Antibody Fv variants against a Nocardia helix-turn-helix protein

The target was a helix-turn-helix DNA binding domain protein from Nocardia, possibly a single domain of it. Its site was a mostly helical surface of mixed hydrophobic and charged side chains, with a few loop residues alongside. All structures and effects on binding described here were computed rather than measured.

Target sequence: MIYESSRSITSSLTPEWARRSISDEEPAWELSWRPEQRFTREQARDAMELTQILSDPHSGTEGHRRAEEIAEWLGISVADAAEALYRRKLERGQS

Starting antibody Fv: VH: EVQLVQSGAEVKKPGSSVKVSCKASGGTISNYAISWVRQAPGQGLEWMGGIVPSYGTINYAQKFQGRVTITADESTSTAYMELSSLRSEDTAVYYCARSLSVGENVSNGFGSWGQGTLVTVSS VL: NFMLTQPHSVSESPGKTVTISCTRSSGDIYIFGVYWYQQRPGSAPTTVIYRYDKRPSGVPDRFSGSIDSSSNSASLTISGLKTEDEADYYCQSPDFSPKVAVFGGGTKLTVL

The predicted pose of the binder on its target:
Amino acid sequence: MIYESSRSITSSLTPEWARRSISDEEPAWELSWRPEQRFTREQARDAMELTQILSDPHSGTEGHRRAEEIAEWLGISVADAAEALYRRKLERGQS
Amino acid sequence: EVQLVQSGAEVKKPGSSVKVSCKASGGTISNYAISWVRQAPGQGLEWMGGIVPSYGTINYAQKFQGRVTITADESTSTAYMELSSLRSEDTAVYYCARSLSVGENVSNGFGSWGQGTLVTVSS
Amino acid sequence: NFMLTQPHSVSESPGKTVTISCTRSSGDIYIFGVYWYQQRPGSAPTTVIYRYDKRPSGVPDRFSGSIDSSSNSASLTISGLKTEDEADYYCQSPDFSPKVAVFGGGTKLTVL
Repeated sequence: MIYESSRSITSSLTPEWARRSISDEEPAWELSWRPEQRFTREQARDAMELTQILSDPHSGTEGHRRAEEIAEWLGISVADAAEALYRRKLERGQS
Repeated sequence: EVQLVQSGAEVKKPGSSVKVSCKASGGTISNYAISWVRQAPGQGLEWMGGIVPSYGTINYAQKFQGRVTITADESTSTAYMELSSLRSEDTAVYYCARSLSVGENVSNGFGSWGQGTLVTVSS
Repeated sequence: NFMLTQPHSVSESPGKTVTISCTRSSGDIYIFGVYWYQQRPGSAPTTVIYRYDKRPSGVPDRFSGSIDSSSNSASLTISGLKTEDEADYYCQSPDFSPKVAVFGGGTKLTVL
């Protein structure tokens, strides 16, 4: 499940998040695993949908097709996203 | 659609080196992962290593570490693989392959393949 | 380090459907993804599935990919088999630490 407030977007399937920066400069949203990119709110919703799909072992073929569409729109490689999420998962399990 | 054209077949003696080229046309190698994959007669595919030219990122399979050198020239859209200290078991077809998308690393999948270069090592 | 295990060979008649499996020995396959390559005799490989089920331009829709997280495996499914589908098929999946590409042993598809 995706949960959205005025300043955050979270998921029941992953500890990754999107949040609105304190700064008023747009695009204002940041993603926990992609610090180099900023997003509009709409893009941040899509980025969290992508994040959830890649964190869910039950997404299946249709979910991964959707993930490719989102990633292309945001200028994100699905392979890079998967690697970033994997490394963060390892870091959480090793710390 | 990018096309990868490799240099022609080579016959080499044991102990020598070979350098195979892979030129991209209809596209670029910049910001793409370029990998080298070989196939010995009657055998499967074996990844040797790869490069992302614009980042200078290079990775080699452990089996080839110390014998393989992968380089790229972005100005000519050409990647190179040099294998040294050749042995008879290095007889194989050598393929280059490029990632489908930019931003991929060398370990990810391949979208386009070169035609292959036969390297025969015989005494 | 991990291995990808494929059947050595499969066969099926024209017009039928075949499935080729690829089992990843460690690491969750849904995270890493699987790529599928077709190699006809005497030819270079070509990509038929990119990552999970994305078909590069020109690949017929009778080629499809899927994953099964419970068995940690991927499958290439070819429906409406044609004689031109007779080839070797390789799966491939990445490792991220170290960054390497790993191929399965290959599957020879015979169309009888």

Numbering is sequential along each chain, with antibody residues marked VH or VL. In the starting model, VL I31, F32 and F96 gathered around target Y86, VL Y30 lay against target S55, D56 and P57, and VL K99 formed a salt bridge with target E83. VH residues in CDR-H3 reached target S77, A79 and E83. Each mutant was made from the best design so far and compared with it.

VH N108M, in CDR-H3, was predicted to weaken binding greatly. The asparagine had rested against target A79, whereas the mutant could not be placed reliably on the target. A longer, nonpolar side chain may have fitted poorly there, but no dependable contacts were available to confirm this.

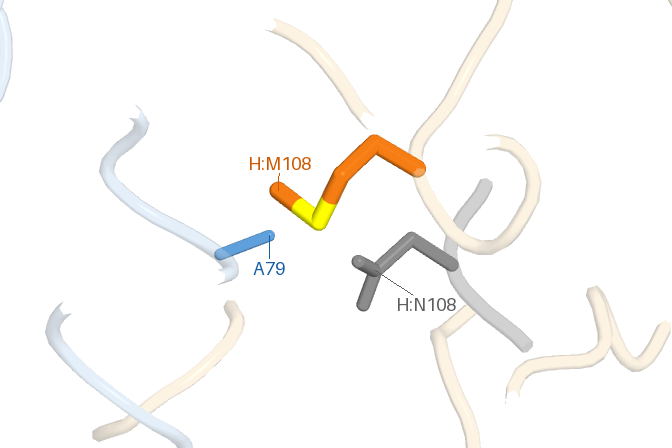
VH N108M beside target A79, with the old side chain in gray, the new one in orange and the target in blue. Only one of the repeated predictions is pictured each time, with dashes for its possible hydrogen bonds; some don't hold up in repeat predictions, and the text doesn't count them.

VL I31L, in CDR-L1, ranked better and was carried forward. Isoleucine had touched target Y86, and leucine kept that contact while also reaching A82. Neighboring VL Y30 gained hydrogen bonds to target S59 and the backbone of I53. Moving the side-chain branch one carbon outward probably suited this hydrophobic patch and helped the loop settle.

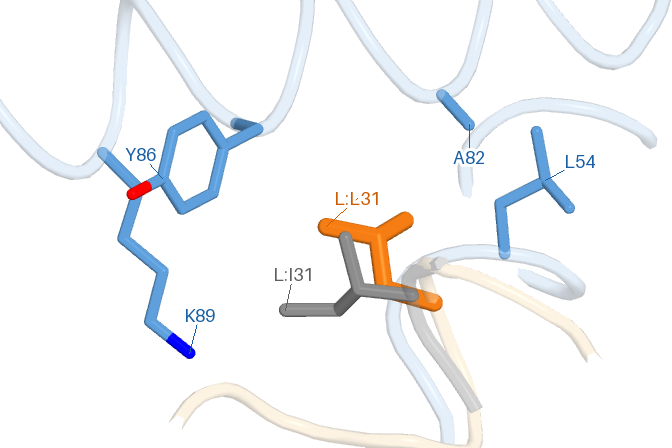
VL I31L with target L54, A82, Y86 and K89.

VL Y30F was predicted to be neutral and was not kept. This CDR-L1 tyrosine had hydrogen-bonded to target S59 and H64 and to the backbone of I53 and D56. Phenylalanine made none of those bonds but still lay against target I53, L54, D56, P57 and S59, suggesting that the ring mattered more than its hydroxyl.

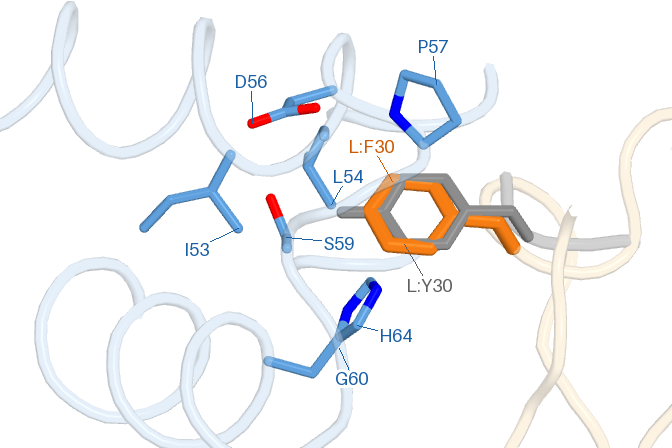
VL Y30F among target I53, L54, D56, P57, S59 and H64.

VL R51N, in CDR-L2, scored far below the best design so far. Arginine had formed a salt bridge with target E68 and touched A79, while the mutant gave no trustworthy bound structure. The short, neutral asparagine presumably lacked the reach and charge to replace it.

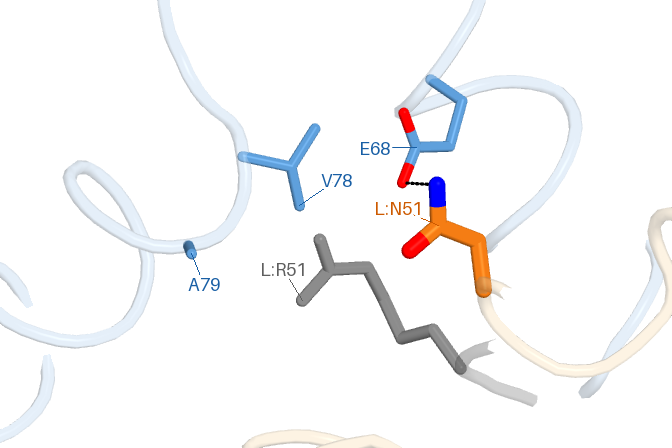
VL R51N near target E68, V78 and A79.

VL D95Y, in CDR-L3, was predicted to be strongly deleterious. The aspartate had only grazed target Y86, and the placement of the mutant was uncertain, so direct contacts did not explain the loss. One possibility was that the bulky ring disturbed the loop carrying VL F96.

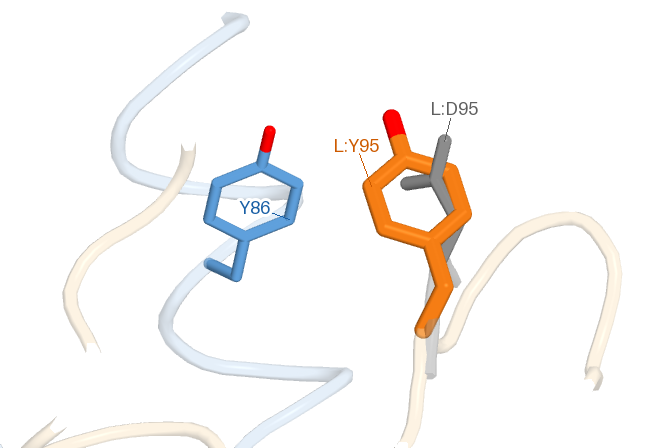
VL D95Y beside target Y86.

VH I34V, in CDR-H1, ranked about the same, and isoleucine was retained. Neither residue made a lasting contact with the target, which probably explained why removing one carbon mattered so little. VL Y30 lost its packing against target S59 at no evident cost.

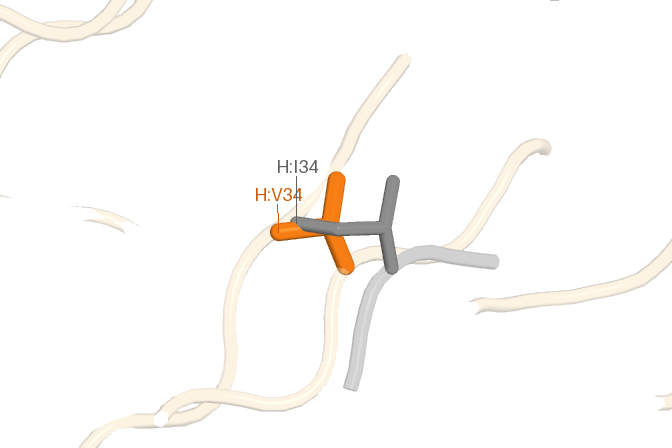
VH I34V, with no target residue near enough to be drawn.

VL S97V, in CDR-L3, was predicted to strengthen binding and joined VL I31L in the best design so far. Serine had scarcely reached target Y86 and R87, but valine packed against both. Its methyl groups likely suited the aromatic ring and the aliphatic stretch of the arginine. The gain came even though VL Y30 lost its contacts with target S59.

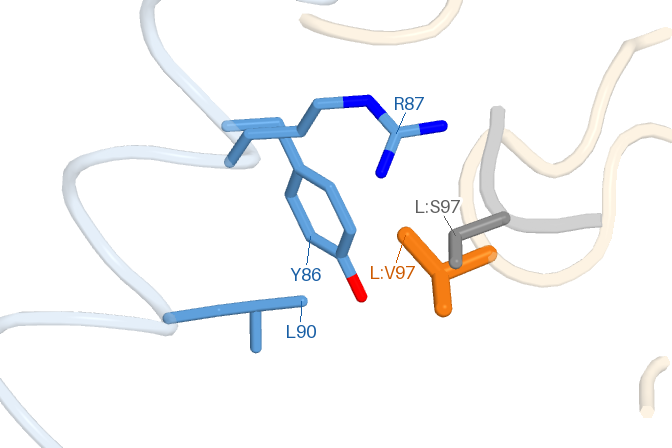
VL S97V with target Y86, R87 and L90.

VL R51Y was predicted to be harmful. Tyrosine preserved the arginine's contact with target V78 but gave up the salt bridge to E68. Elsewhere, VL I67 gained a contact with target G60, and VL Y30 lost hydrogen bonds to target I53 and H64. Packing apparently could not make up for the lost polar interactions.

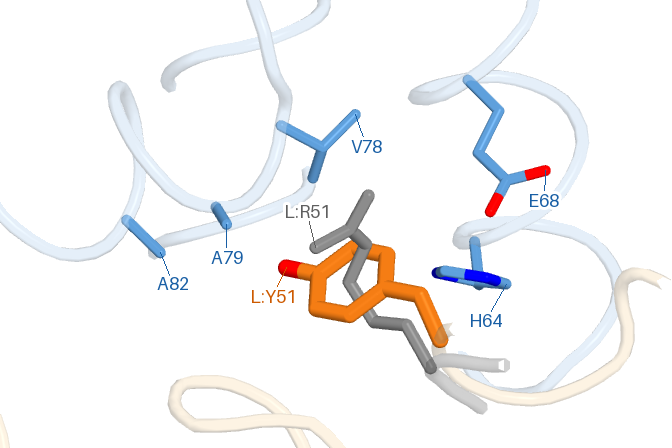
VL R51Y among target H64, E68, V78, A79 and A82.

VL R51N, now in the design carrying VL V97, again ranked far worse. This time asparagine hydrogen-bonded to target E68, but the salt bridge and the contact with V78 were gone, as was the bond from VL Y30 to target H64. Together with the milder loss for tyrosine, this suggested that both charge and bulk counted here.

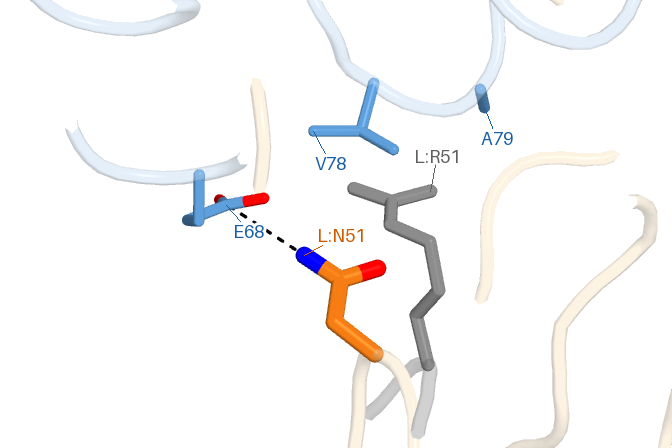
VL R51N in the VL V97 background, with target E68, V78 and A79.

VL Y30V was predicted to weaken binding sharply. Tyrosine had covered target L54, D56, P57 and H64, whereas valine touched only H64 and made none of the hydrogen bonds. Since phenylalanine had been tolerated without those bonds, loss of the broad aromatic surface was the likelier cause.

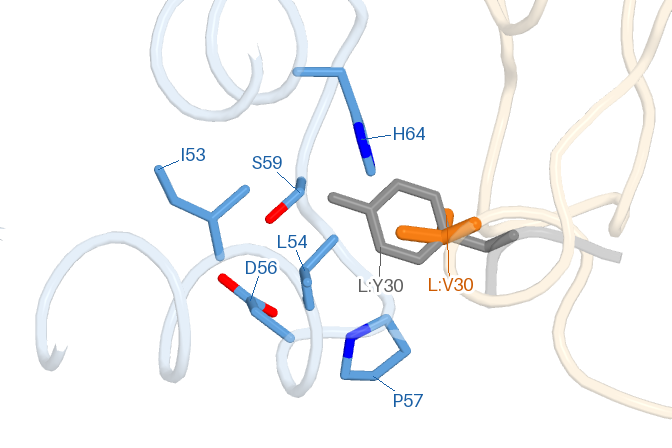
VL Y30V with target I53, L54, D56, P57, S59 and H64.

VH E104H, in CDR-H3, scored about level with the best design so far and was not adopted. Glutamate had only brushed target S77, A79 and D80. Histidine lay against D80 and hydrogen-bonded to it through both side chain and backbone, yet these added contacts brought no clear predicted benefit.

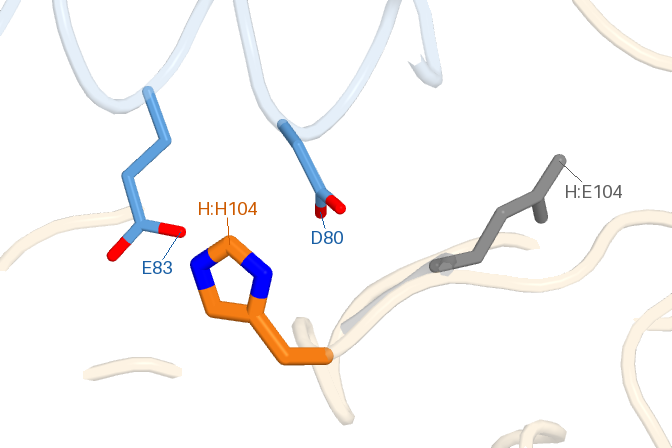
VH E104H near target D80 and E83, with the old binder laid onto the new pose.

VL V97W ranked far worse. Valine had packed against both target Y86 and R87, and tryptophan kept only R87. The indole was probably too large to sit beside Y86, so a compact hydrophobic residue seemed to suit this position better than either a small polar or a bulky one.

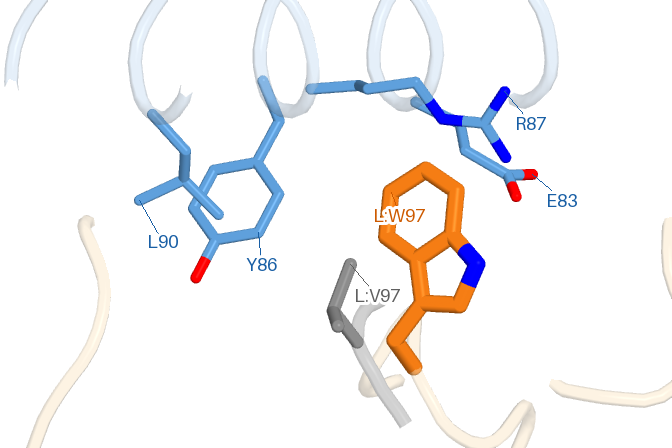
VL V97W with target E83, Y86, R87 and L90.

VL K99R, in CDR-L3, was predicted to be strongly beneficial and was carried forward. Like lysine, arginine formed a salt bridge with target E83 while sitting near the positive R87, but it also packed against E83. CDR-H3 contacts shifted too: VH N105 moved its hydrogen bond from target E83 to D80, and VH E104 gained a salt bridge with target R34 while approaching the negative D80. The broad guanidinium group may have engaged E83 more fully and favored this rearrangement.

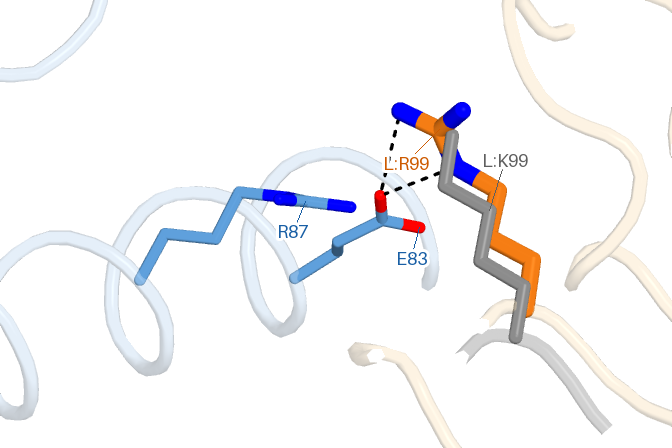
VL K99R beside target E83 and R87.

VH E104M scored below the best design so far. Methionine kept the backbone hydrogen bond to target D80 and removed the nearby like charge, but lost the salt bridge with R34. VH N105 switched back to target E83, and VH S107 and N108 lost hydrogen bonds to target E83 and S77, respectively. Histidine had been harmless before the R34 bridge appeared, so the cost may have reflected either that bridge or a broader need for polarity.

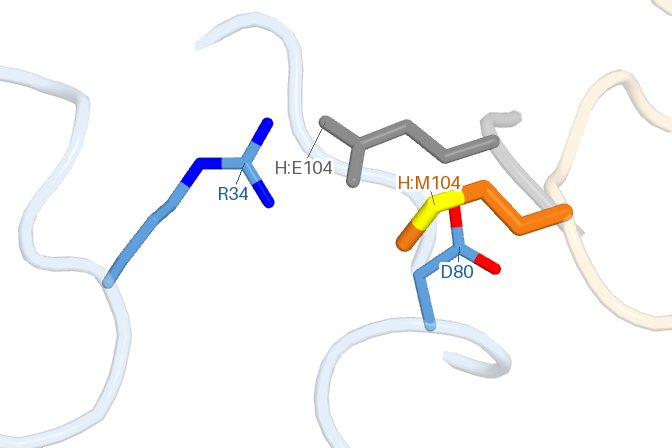
VH E104M with target R34 and D80.

VH S107L, in CDR-H3, was predicted to be deleterious. Serine had hydrogen-bonded to target E83, while leucine made only a glancing contact with A79, and VH N108 lost its bonds to target S77 and D80. Rearranged bonds at VH N105 and a new salt bridge from VL D28 to target K89 did not compensate. The larger, nonpolar side chain probably disrupted the loop's polar network.

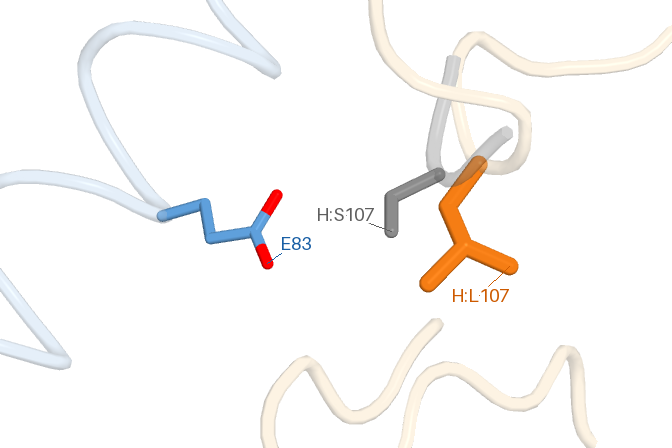
VH S107L beside target E83.

The best design overall carried VL I31L, S97V and K99R, with VH unchanged. It ranked far better than the start, and its interface was predicted with confidence.

Final design: VH: EVQLVQSGAEVKKPGSSVKVSCKASGGTISNYAISWVRQAPGQGLEWMGGIVPSYGTINYAQKFQGRVTITADESTSTAYMELSSLRSEDTAVYYCARSLSVGENVSNGFGSWGQGTLVTVSS VL: NFMLTQPHSVSESPGKTVTISCTRSSGDIYLFGVYWYQQRPGSAPTTVIYRYDKRPSGVPDRFSGSIDSSSNSASLTISGLKTEDEADYYCQSPDFVPRVAVFGGGTKLTVL

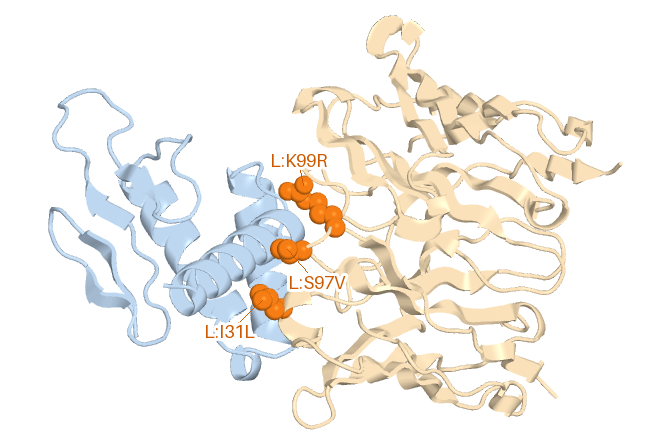
The whole final complex, with the target in pale blue, the binder in pale orange and the side chains that differ from the start as orange spheres.

The predictions favored a binder that surrounded target Y86 with well-fitted hydrophobic side chains: leucine at VL 31 and valine at VL 97, alongside VL F32 and F96, which were never varied. They also favored an aromatic ring at VL 30 against target L54, D56 and P57, arginine at VL 51 near target E68 and V78, and arginine at VL 99 against target E83. Polar residues at VH 104, 107 and 108 were preferred opposite target R34, S77, D80 and E83. The changes to avoid, by these predictions, were nonpolar replacements at those CDR-H3 positions, large aromatics at VL 95 or 97, removal of the ring at VL 30, and loss of the long, positive side chain at VL 51.